A minibinder for a Rhizobium acetyltransferase

The starting design is a small helical protein of 68 residues, modelled with several helices and a loop resting against its target, a GNAT superfamily N-acetyltransferase from Rhizobium. Every structure and binding outcome here is computed, with no measured affinity behind it.

Target sequence: MKPASPDDLERVATLTAAAYRPYTELFGAPPIPVTEDYMPRIERGEVWLREVGGETAGLMVVERHSNHLMLFSIAVSPAFQGGGHGLAMLHWLEGKAREWAQPEIRLYTQRPDGTEHRALQRLRVSGNGSQAEPLSARMDARRHGETDRRSLSSCEMGRTT

Starting design: MSKEEQLFNSKFKSEEELLEYLKELKESGKIKKVSLLYPIIDGIIEKLENGEEIDFIFTFFLINIIEA

The two are predicted to dock like this:
């Protein structure tokens, strides 16, 4: 995986829109990742590209918080689907959590009716193994619609080692 | 039929089919035990076996990414 540059903006947006098309059609509206302005995220180093043979097979958008990683988006190009790229990118994220000493990875999801729903999965990262405690029912749009909660990224589970 | 149910039915004919798929996924070695995905898959399997409700949106999204 390599960080995107500003020159990749259109490619990031186009790949995301293409990968999310089944969800856009099902929901009747583009999901939040499809409408996101990626330039600020690219400038922060949050957008990571998976390249295969000089082509972009997929991407991840990862927010780096003080006590966790947030997976904002993951997308595999339709032309590269079925090649194991999604699983490879998830594995890469696990490696980054260990490298950056992040005890937790959190996931962002959206409901089919277009309302924001952030399912919080607390995944405890350890040296050679990982254990998860499913917490997917804790999140809702009122609590985590944005990062502006004052308690910020450190207010999540707090279940520590 | 809700949109969540339509999404689920596009991939699985029943919760029993989903459960069988997840067990196969775990047993195939595709998801390593050291992976963060392994306990997530286990948790979904346990809920299905106990007749508990699962998060279909998350489960479907996860499976699609794993298969992509």
């Amino acid at each position: 995986m390599k960080p995107a540059s500003p020159d990749d903006l259109e490619r990031v947006a186009t790949l995301t829109a293409a990968a999310y098309r089944p969800y856009t059609e099902l929901f009747g509206a583009p999901p939040i990742p499809v409408t996101e302005d990626y330039m600020p995220r690219i400038e922060r180093g949050e957008v990571w590209l998976r390249e295969v043979g000089g082509e972009t097979a997929g991407l991840m958008v990862v927010e780096r918080h003080s006590n966790h990683l947030m997976l904002f988006s993951i997308a595999v190009s339709p032309a590269f689907q079925g090649g194991g790229h999604g699983l490879a990118m998830l594995h890469w994220l696990e490696g980054k959590a260990r490298e950056w000493a992040q005890p937790e990875i959190r996931l962002y999801t959206q409901r089919p009716d277009g309302t924001e729903h952030r399912a919080l999965q607390r995944l405890r990262v350890s040296g050679n193994g990982s254990q998860a405690e499913p917490l997917s029912a804790r999140m809702d749009a009122r609590r985590h619609g944005e990062t502006d909660r004052r308690s910020l990224s450190s207010c999540e589970m707090g279940r520590t080692t | 039929m809700s949109k969540e149910e339509q999404l689920f039915n596009s991939k699985f004919k029943s919760e029993e089919e989903l459960l069988e798929y997840l067990k196969e996924l775990k047993e195939s070695g595709k998801i390593k035990k050291v992976s963060l995905l392994y306990p997530i898959i286990d948790g979904i399997i346990e809920k299905l076996e106990n007749g508990e409700e699962i998060d279909f949106i998350f489960t479907f999204f996860l499976i699609n990414i794993i298969e992509a």

The binder's last helix lays Ile57, Phe58, Phe61 and Ile65 along a target surface running from Pro112 to Ile74 and Leu90. Its Asn64 hydrogen-bonds to target Tyr23, and its terminal Ala68 makes backbone hydrogen bonds with target Gly82 and Gly83. Binder residues 30 to 40 meet the target's Leu87, Leu90, Glu94 and Leu123, while the first helix touches the target's Leu26 and Pro112.

Each mutant is built on the running best, initially this design, and compared with it. Edited residues always belong to the binder, and the partners they contact belong to the target.

Problem: What does Phe61His do to the starting design?

Solution: Predicted binding is essentially unchanged. Phenylalanine packs against Ile74, whereas the smaller, polar histidine hydrogen-bonds to Tyr23 and leans on Leu107. The new interactions may simply repay the lost one. The starting design stays.

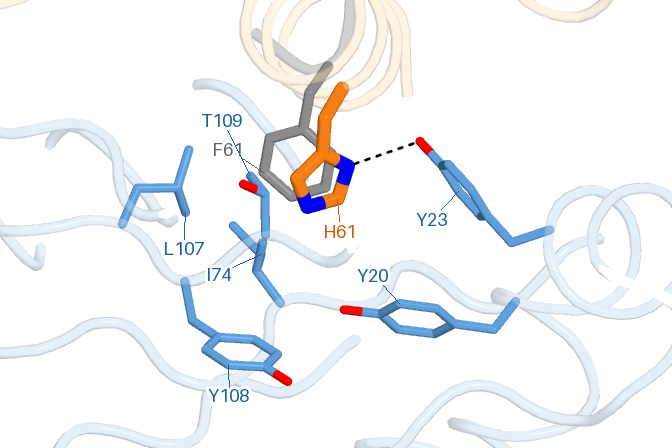
Phe61His near target Tyr23, Ile74 and Leu107, with the old side chain gray, the new one orange and target residues blue. Each close-up shows one of several predicted models, with close polar atoms joined by dashes; a bond that most other predictions lack is treated as absent in the text.

Problem: How does Val34Trp+Leu62Met+Ile65Met fare?

Solution: Predicted affinity hardly moves, so the edits are dropped. Trp34 keeps a backbone hydrogen bond with Ser130, adds one with Arg98 and rests on His91. Met65 retains Ile74 and Leu90 but leaves Gly86, and position 62 has no lasting partner either way.

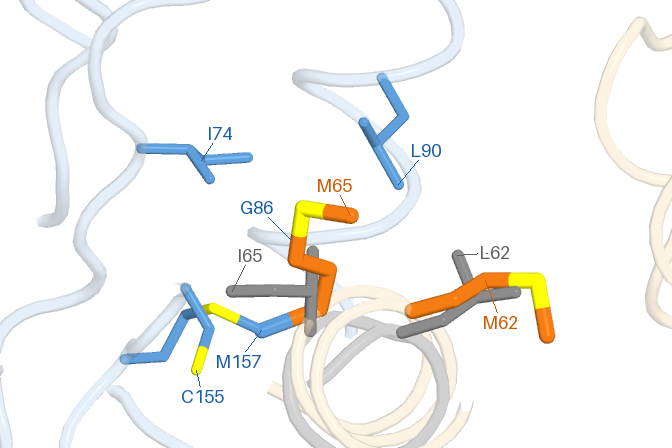
Ile65Met and Leu62Met, with target Ile74, Gly86 and Leu90.

Problem: What about Phe61Ile?

Solution: It is expected neither to help nor to hurt. The branched side chain touches Thr109 instead of Ile74, the binder shifts, and its Leu36 loses target Ile105. An aromatic ring appears dispensable here, but Phe61 stays.

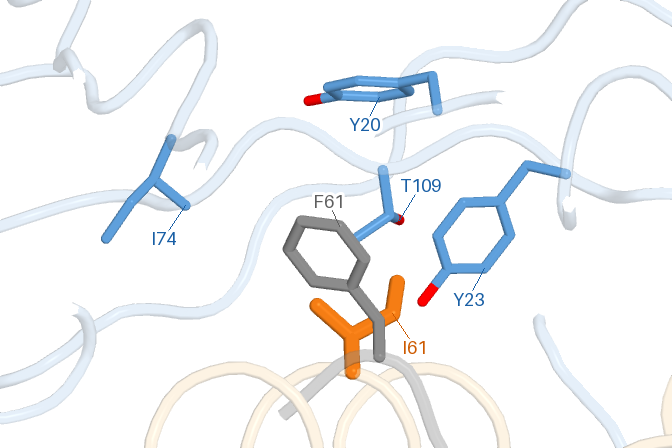
Phe61Ile, with target Tyr23, Ile74 and Thr109.

Problem: What follows from Ile57Met?

Solution: Predicted affinity increases, and this mutant becomes the running best. Isoleucine touches Arg111 and Pro112; methionine keeps only Pro112. The binder also moves, taking its Leu36 off target Ile105 and Ser130. These losses do not explain the gain, though a flexible, unbranched side chain may let the helix settle more comfortably.

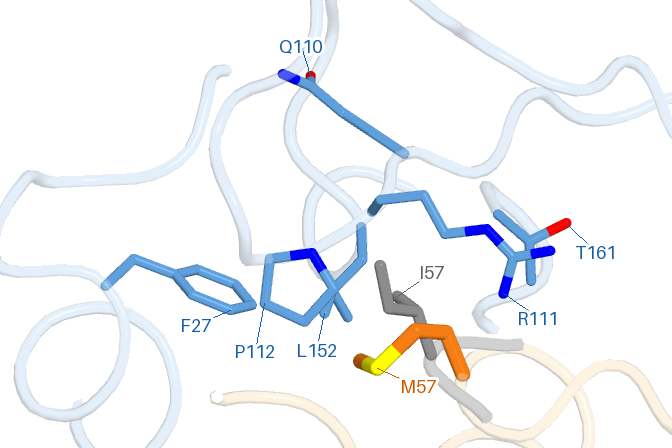
Ile57Met, with target Phe27, Arg111 and Pro112.

Problem: With Met57 in place, what does Asn9Phe+Phe60Met+Phe61His do?

Solution: Predicted binding stays level, and the mutant is set aside. Position 9 remains out of steady contact, and position 60 gives up a faint touch on Tyr23. In a shifted pose, His61 trades Ile74 and Met157 for Leu107 and Thr109, staying against Tyr23 and again hydrogen-bonding to it.

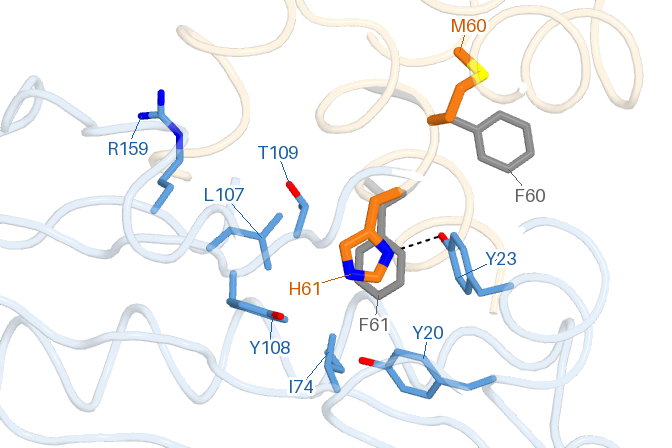
Phe61His and Phe60Met, with target Tyr23, Leu107 and Thr109.

Problem: What does Phe60Met do alone?

Solution: The edit is computed to be neutral and is not kept. Both side chains only graze Tyr23, so there is probably little packing to win or lose.

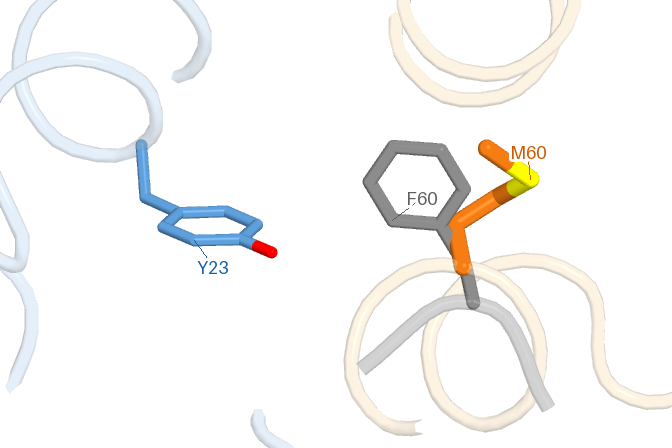
Phe60Met beside target Tyr23.

Problem: And Lys11Arg+Lys33Glu+Phe60Met?

Solution: This combination is predicted to improve binding, and all three edits enter the running best. Positions 11 and 33 have no steady partner before or after, and Met60 merely brushes Tyr23. The binder repositions, however, and its Lys32 now lies against target His91 with a backbone hydrogen bond. Since Phe60Met alone is neutral, the other edits probably contribute, perhaps indirectly through charge or loop shape, but neither can be singled out.

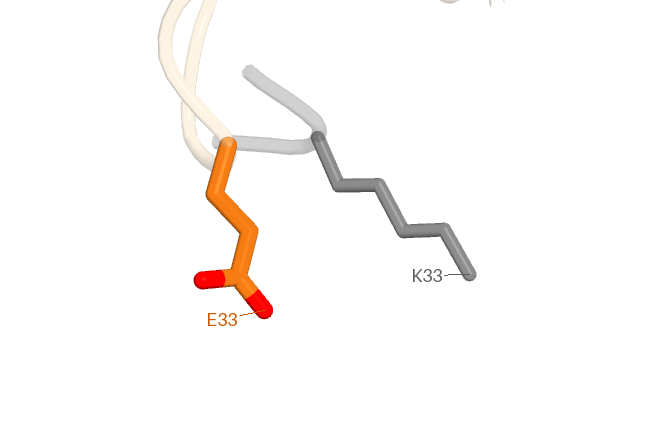
Lys33Glu, with the old binder laid onto the new pose and no target residue near enough to draw.

Problem: What is the effect of Lys32Arg+Tyr38Gly+Ala68Arg?

Solution: Predicted binding is about the same, so the running best stands. Arg32 lets go of His91, while binder Val34 moves onto target Leu90 and His91. Position 38 has no regular partner in either form. Arg68 adds Gln81 to alanine's contact with Val76 and preserves the backbone bonds to Gly82 and Gly83, so a long side chain can fit there.

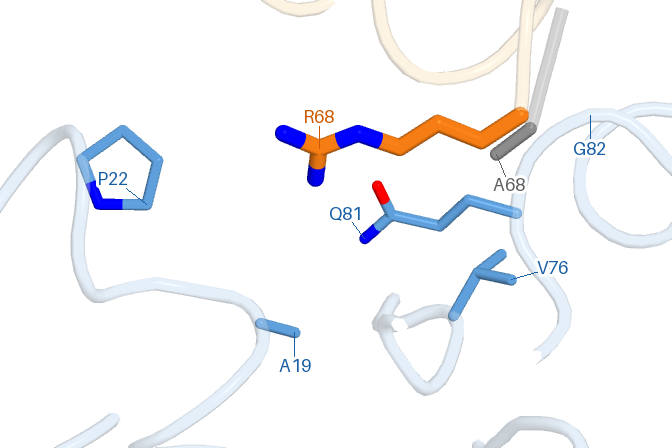
Ala68Arg, with target Val76, Gln81 and Gly82.

Problem: Where does Asn64Ala+Ile65Met+Ala68Leu lead?

Solution: Predicted affinity decreases, and the edits are discarded. Ala64 cannot make asparagine's hydrogen bond to Tyr23, and Met65 loses Gly86. Leu68 gains packing on Ile74 and Gln81, but its backbone bonds to Gly86 in place of Gly83. The shifted binder also loses its contacts from Lys32 to target His91 and from Met57 to target Phe27. The disrupted hydrogen bonds are plausible causes, although the blame cannot be divided among the edits.

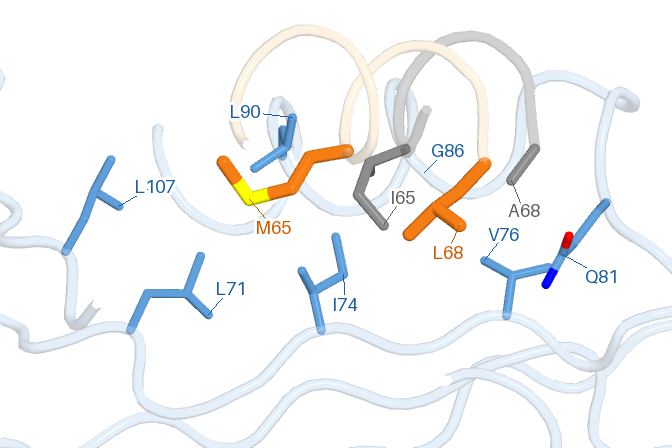
Ala68Leu and Ile65Met, with target Ile74, Val76, Gln81 and Leu90.

Problem: What happens with Ala68Val on its own?

Solution: It is expected to hurt, so Ala68 stays. Valine keeps Val76 and reaches Gln81, but the pose shifts and the backbone bond to Gly83 disappears. Size alone is an unlikely cause, given that arginine fits. Both the leucine and valine mutants lose Gly83, which suggests that branching near the backbone disturbs the fit against this glycine-rich loop.

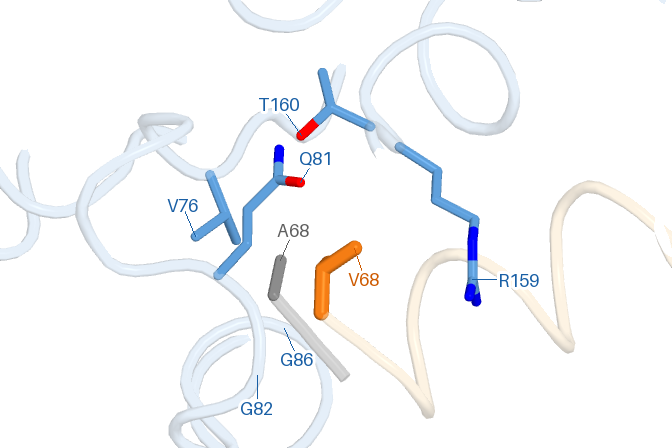
Ala68Val, with target Val76, Gln81 and Gly82.

Problem: Does Ile31Leu make a difference?

Solution: Predicted affinity holds steady, and Ile31 is retained. Leucine barely reaches Leu87, where isoleucine packs, but binder Val34 moves onto target Leu87 and Leu90. Binder Glu33 takes over the backbone bond to target His91 from Lys32, and binder Leu7 leaves target Leu26. The loop seems able to redistribute its contacts at little cost.

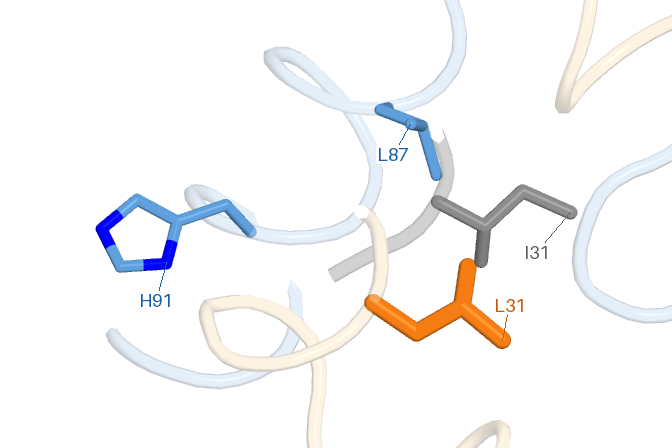
Ile31Leu, with target Leu87 and His91.

Problem: How does Glu4Tyr+Met57Phe+Phe61Trp compare?

Solution: The set is computed to be neutral and goes no further. Tyr4 leaves Pro112 for Phe27 and a hydrogen bond to Asp113. Phe57 adds Tyr23 and Arg111 to methionine's partners, Phe27 and Pro112. Trp61 keeps Ile74 and gains Thr109, but loses Tyr20 and Tyr23. The larger rings find room as the binder shifts, apparently without a better overall fit.

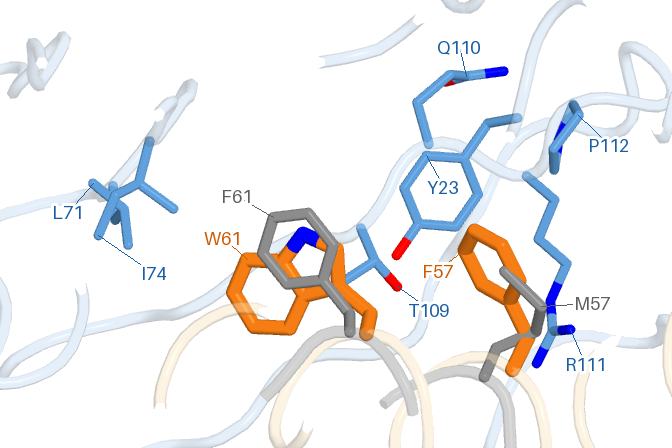
Phe61Trp and Met57Phe, with target Tyr23, Ile74, Thr109 and Pro112.

Problem: What comes of Lys30Glu+Lys32Tyr+Leu36Glu?

Solution: Predicted binding is effectively unchanged, leaving the running best in place. Position 30 stays marginal, and Tyr32 loses His91, which binder Glu33 picks up. Glu36 keeps leucine's contacts with Glu94, packs against Leu123 and Arg124, and hydrogen-bonds to the Arg124 backbone. It also brings a negative charge close to Glu94, and that repulsion may offset the gains.

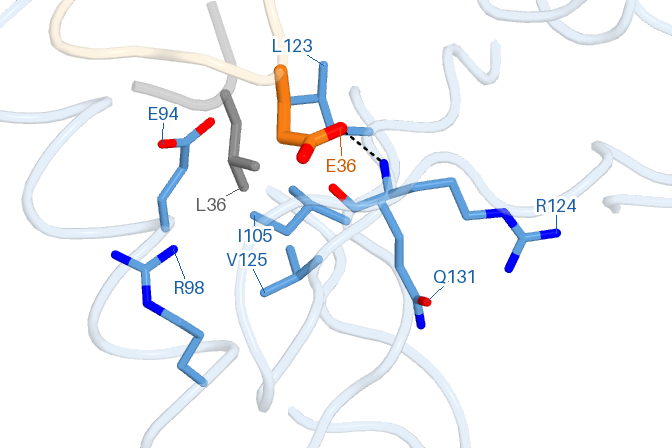
Leu36Glu, with target Glu94, Leu123 and Arg124.

Problem: What does the charge reversal Lys32Glu do?

Solution: It leaves predicted affinity about where it was and is not adopted. Although the pose shifts, glutamate packs on His91 and makes a backbone hydrogen bond to it, as lysine does. A bond made through the backbone needs no particular side-chain charge, which may explain the indifference.

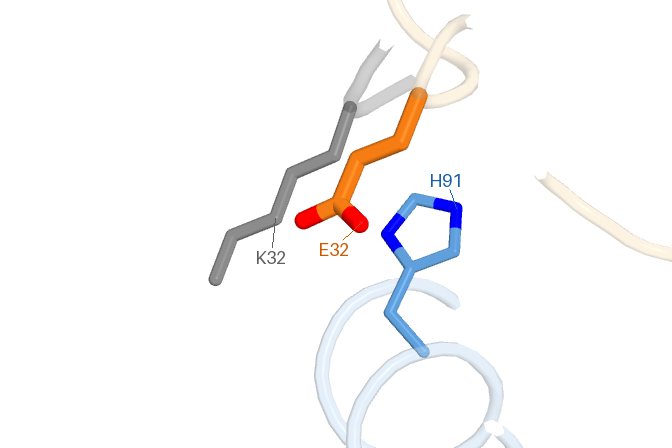
Lys32Glu beside target His91.

Problem: What should we expect from Glu46Tyr?

Solution: Predicted binding is neither improved nor reduced, and Glu46 remains. The binder moves, but neither side chain holds a contact with the target, so the new ring probably has nothing to pack against.

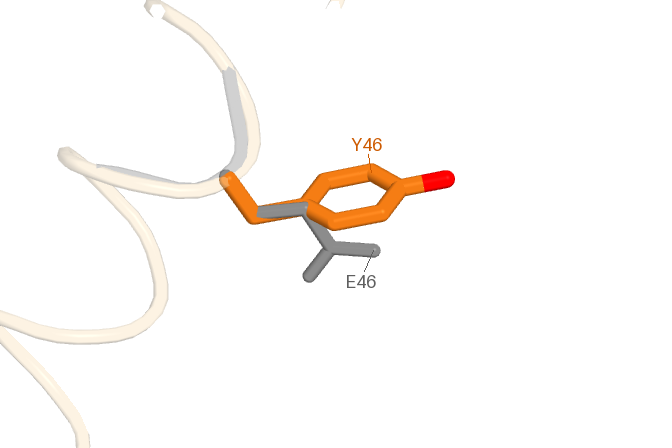
Glu46Tyr, with the old binder laid onto the new pose and no target residue within drawing range.

Problem: How does Val34Met+Pro39Lys+Ile40Val turn out?

Solution: Predicted affinity is much the same, and the edits are left behind. Met34 swaps a backbone bond with Arg98 for packing on Gly129, Lys39 touches Ala132 instead of Asp148, and Val40 gains Leu123. Meanwhile binder Lys32 loses target His91, and binder Ser35 loses its hydrogen bond to target Glu94. Gains and losses seem to cancel.

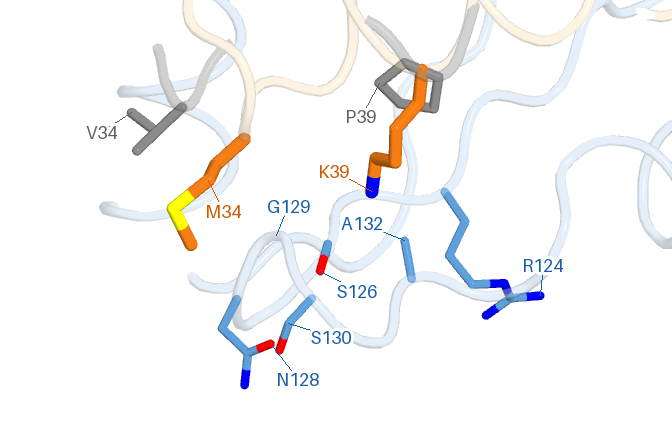
Pro39Lys and Val34Met, with the old binder laid onto the new pose near target Gly129 and Ala132.

Problem: What does Ser35Asp do?

Solution: The edit is computed to be favorable and joins the running best. Serine hydrogen-bonds to Glu94; aspartate makes a backbone bond to that residue and adds a salt bridge with Arg98. The attraction plausibly outweighs the repulsion from nearby Glu94. The pose also adjusts: binder Lys30 and Val34 settle on target Leu87, Glu33 replaces Lys32 as the partner of target His91, and binder Lys3 leaves target Pro112.

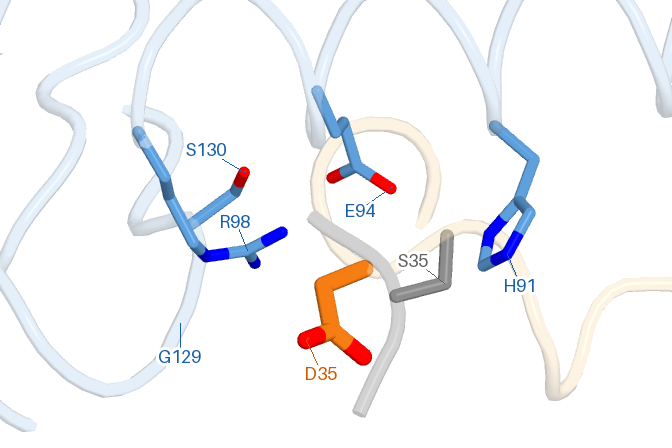
Ser35Asp, with target His91, Glu94 and Arg98.

The overall best design carries Lys11Arg+Lys33Glu+Ser35Asp+Ile57Met+Phe60Met. Its predicted binding is greatly improved over the start, and its interface is modelled with confidence.

Final design: MSKEEQLFNSRFKSEEELLEYLKELKESGKIKEVDLLYPIIDGIIEKLENGEEIDFMFTMFLINIIEA

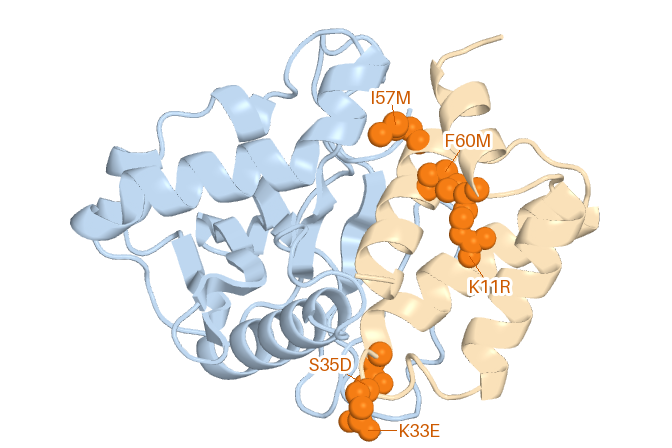
The whole final complex, with the target pale blue, the binder pale orange and side chains that differ from the start as orange spheres.

What does this target want from a binder? Along the last helix, the predictions favor nonpolar packing: a flexible methionine at 57 against target Tyr23, Phe27 and Pro112, and isoleucine at 65 against target Ile74 and Leu90. Phenylalanine at 61 meets target Tyr20, Tyr23 and Ile74, though histidine or isoleucine does about as well in the backgrounds tried. Ala68 suits the backbone bonds to target Gly82 and Gly83. Asn64 is probably worth keeping for its bond to target Tyr23, although it is never edited alone.

In the other main patch, the predictions favor aspartate at 35, within reach of target Arg98, amid nonpolar binder residues at 31, 34, 36, 37 and 40 that cover target Leu87, Leu90 and Leu123. The loop's contact with target His91 tolerates varied side chains. The predictions argue against valine at 68, and less certainly leucine, and they offer no reward for extra aromatic bulk in the combinations tried.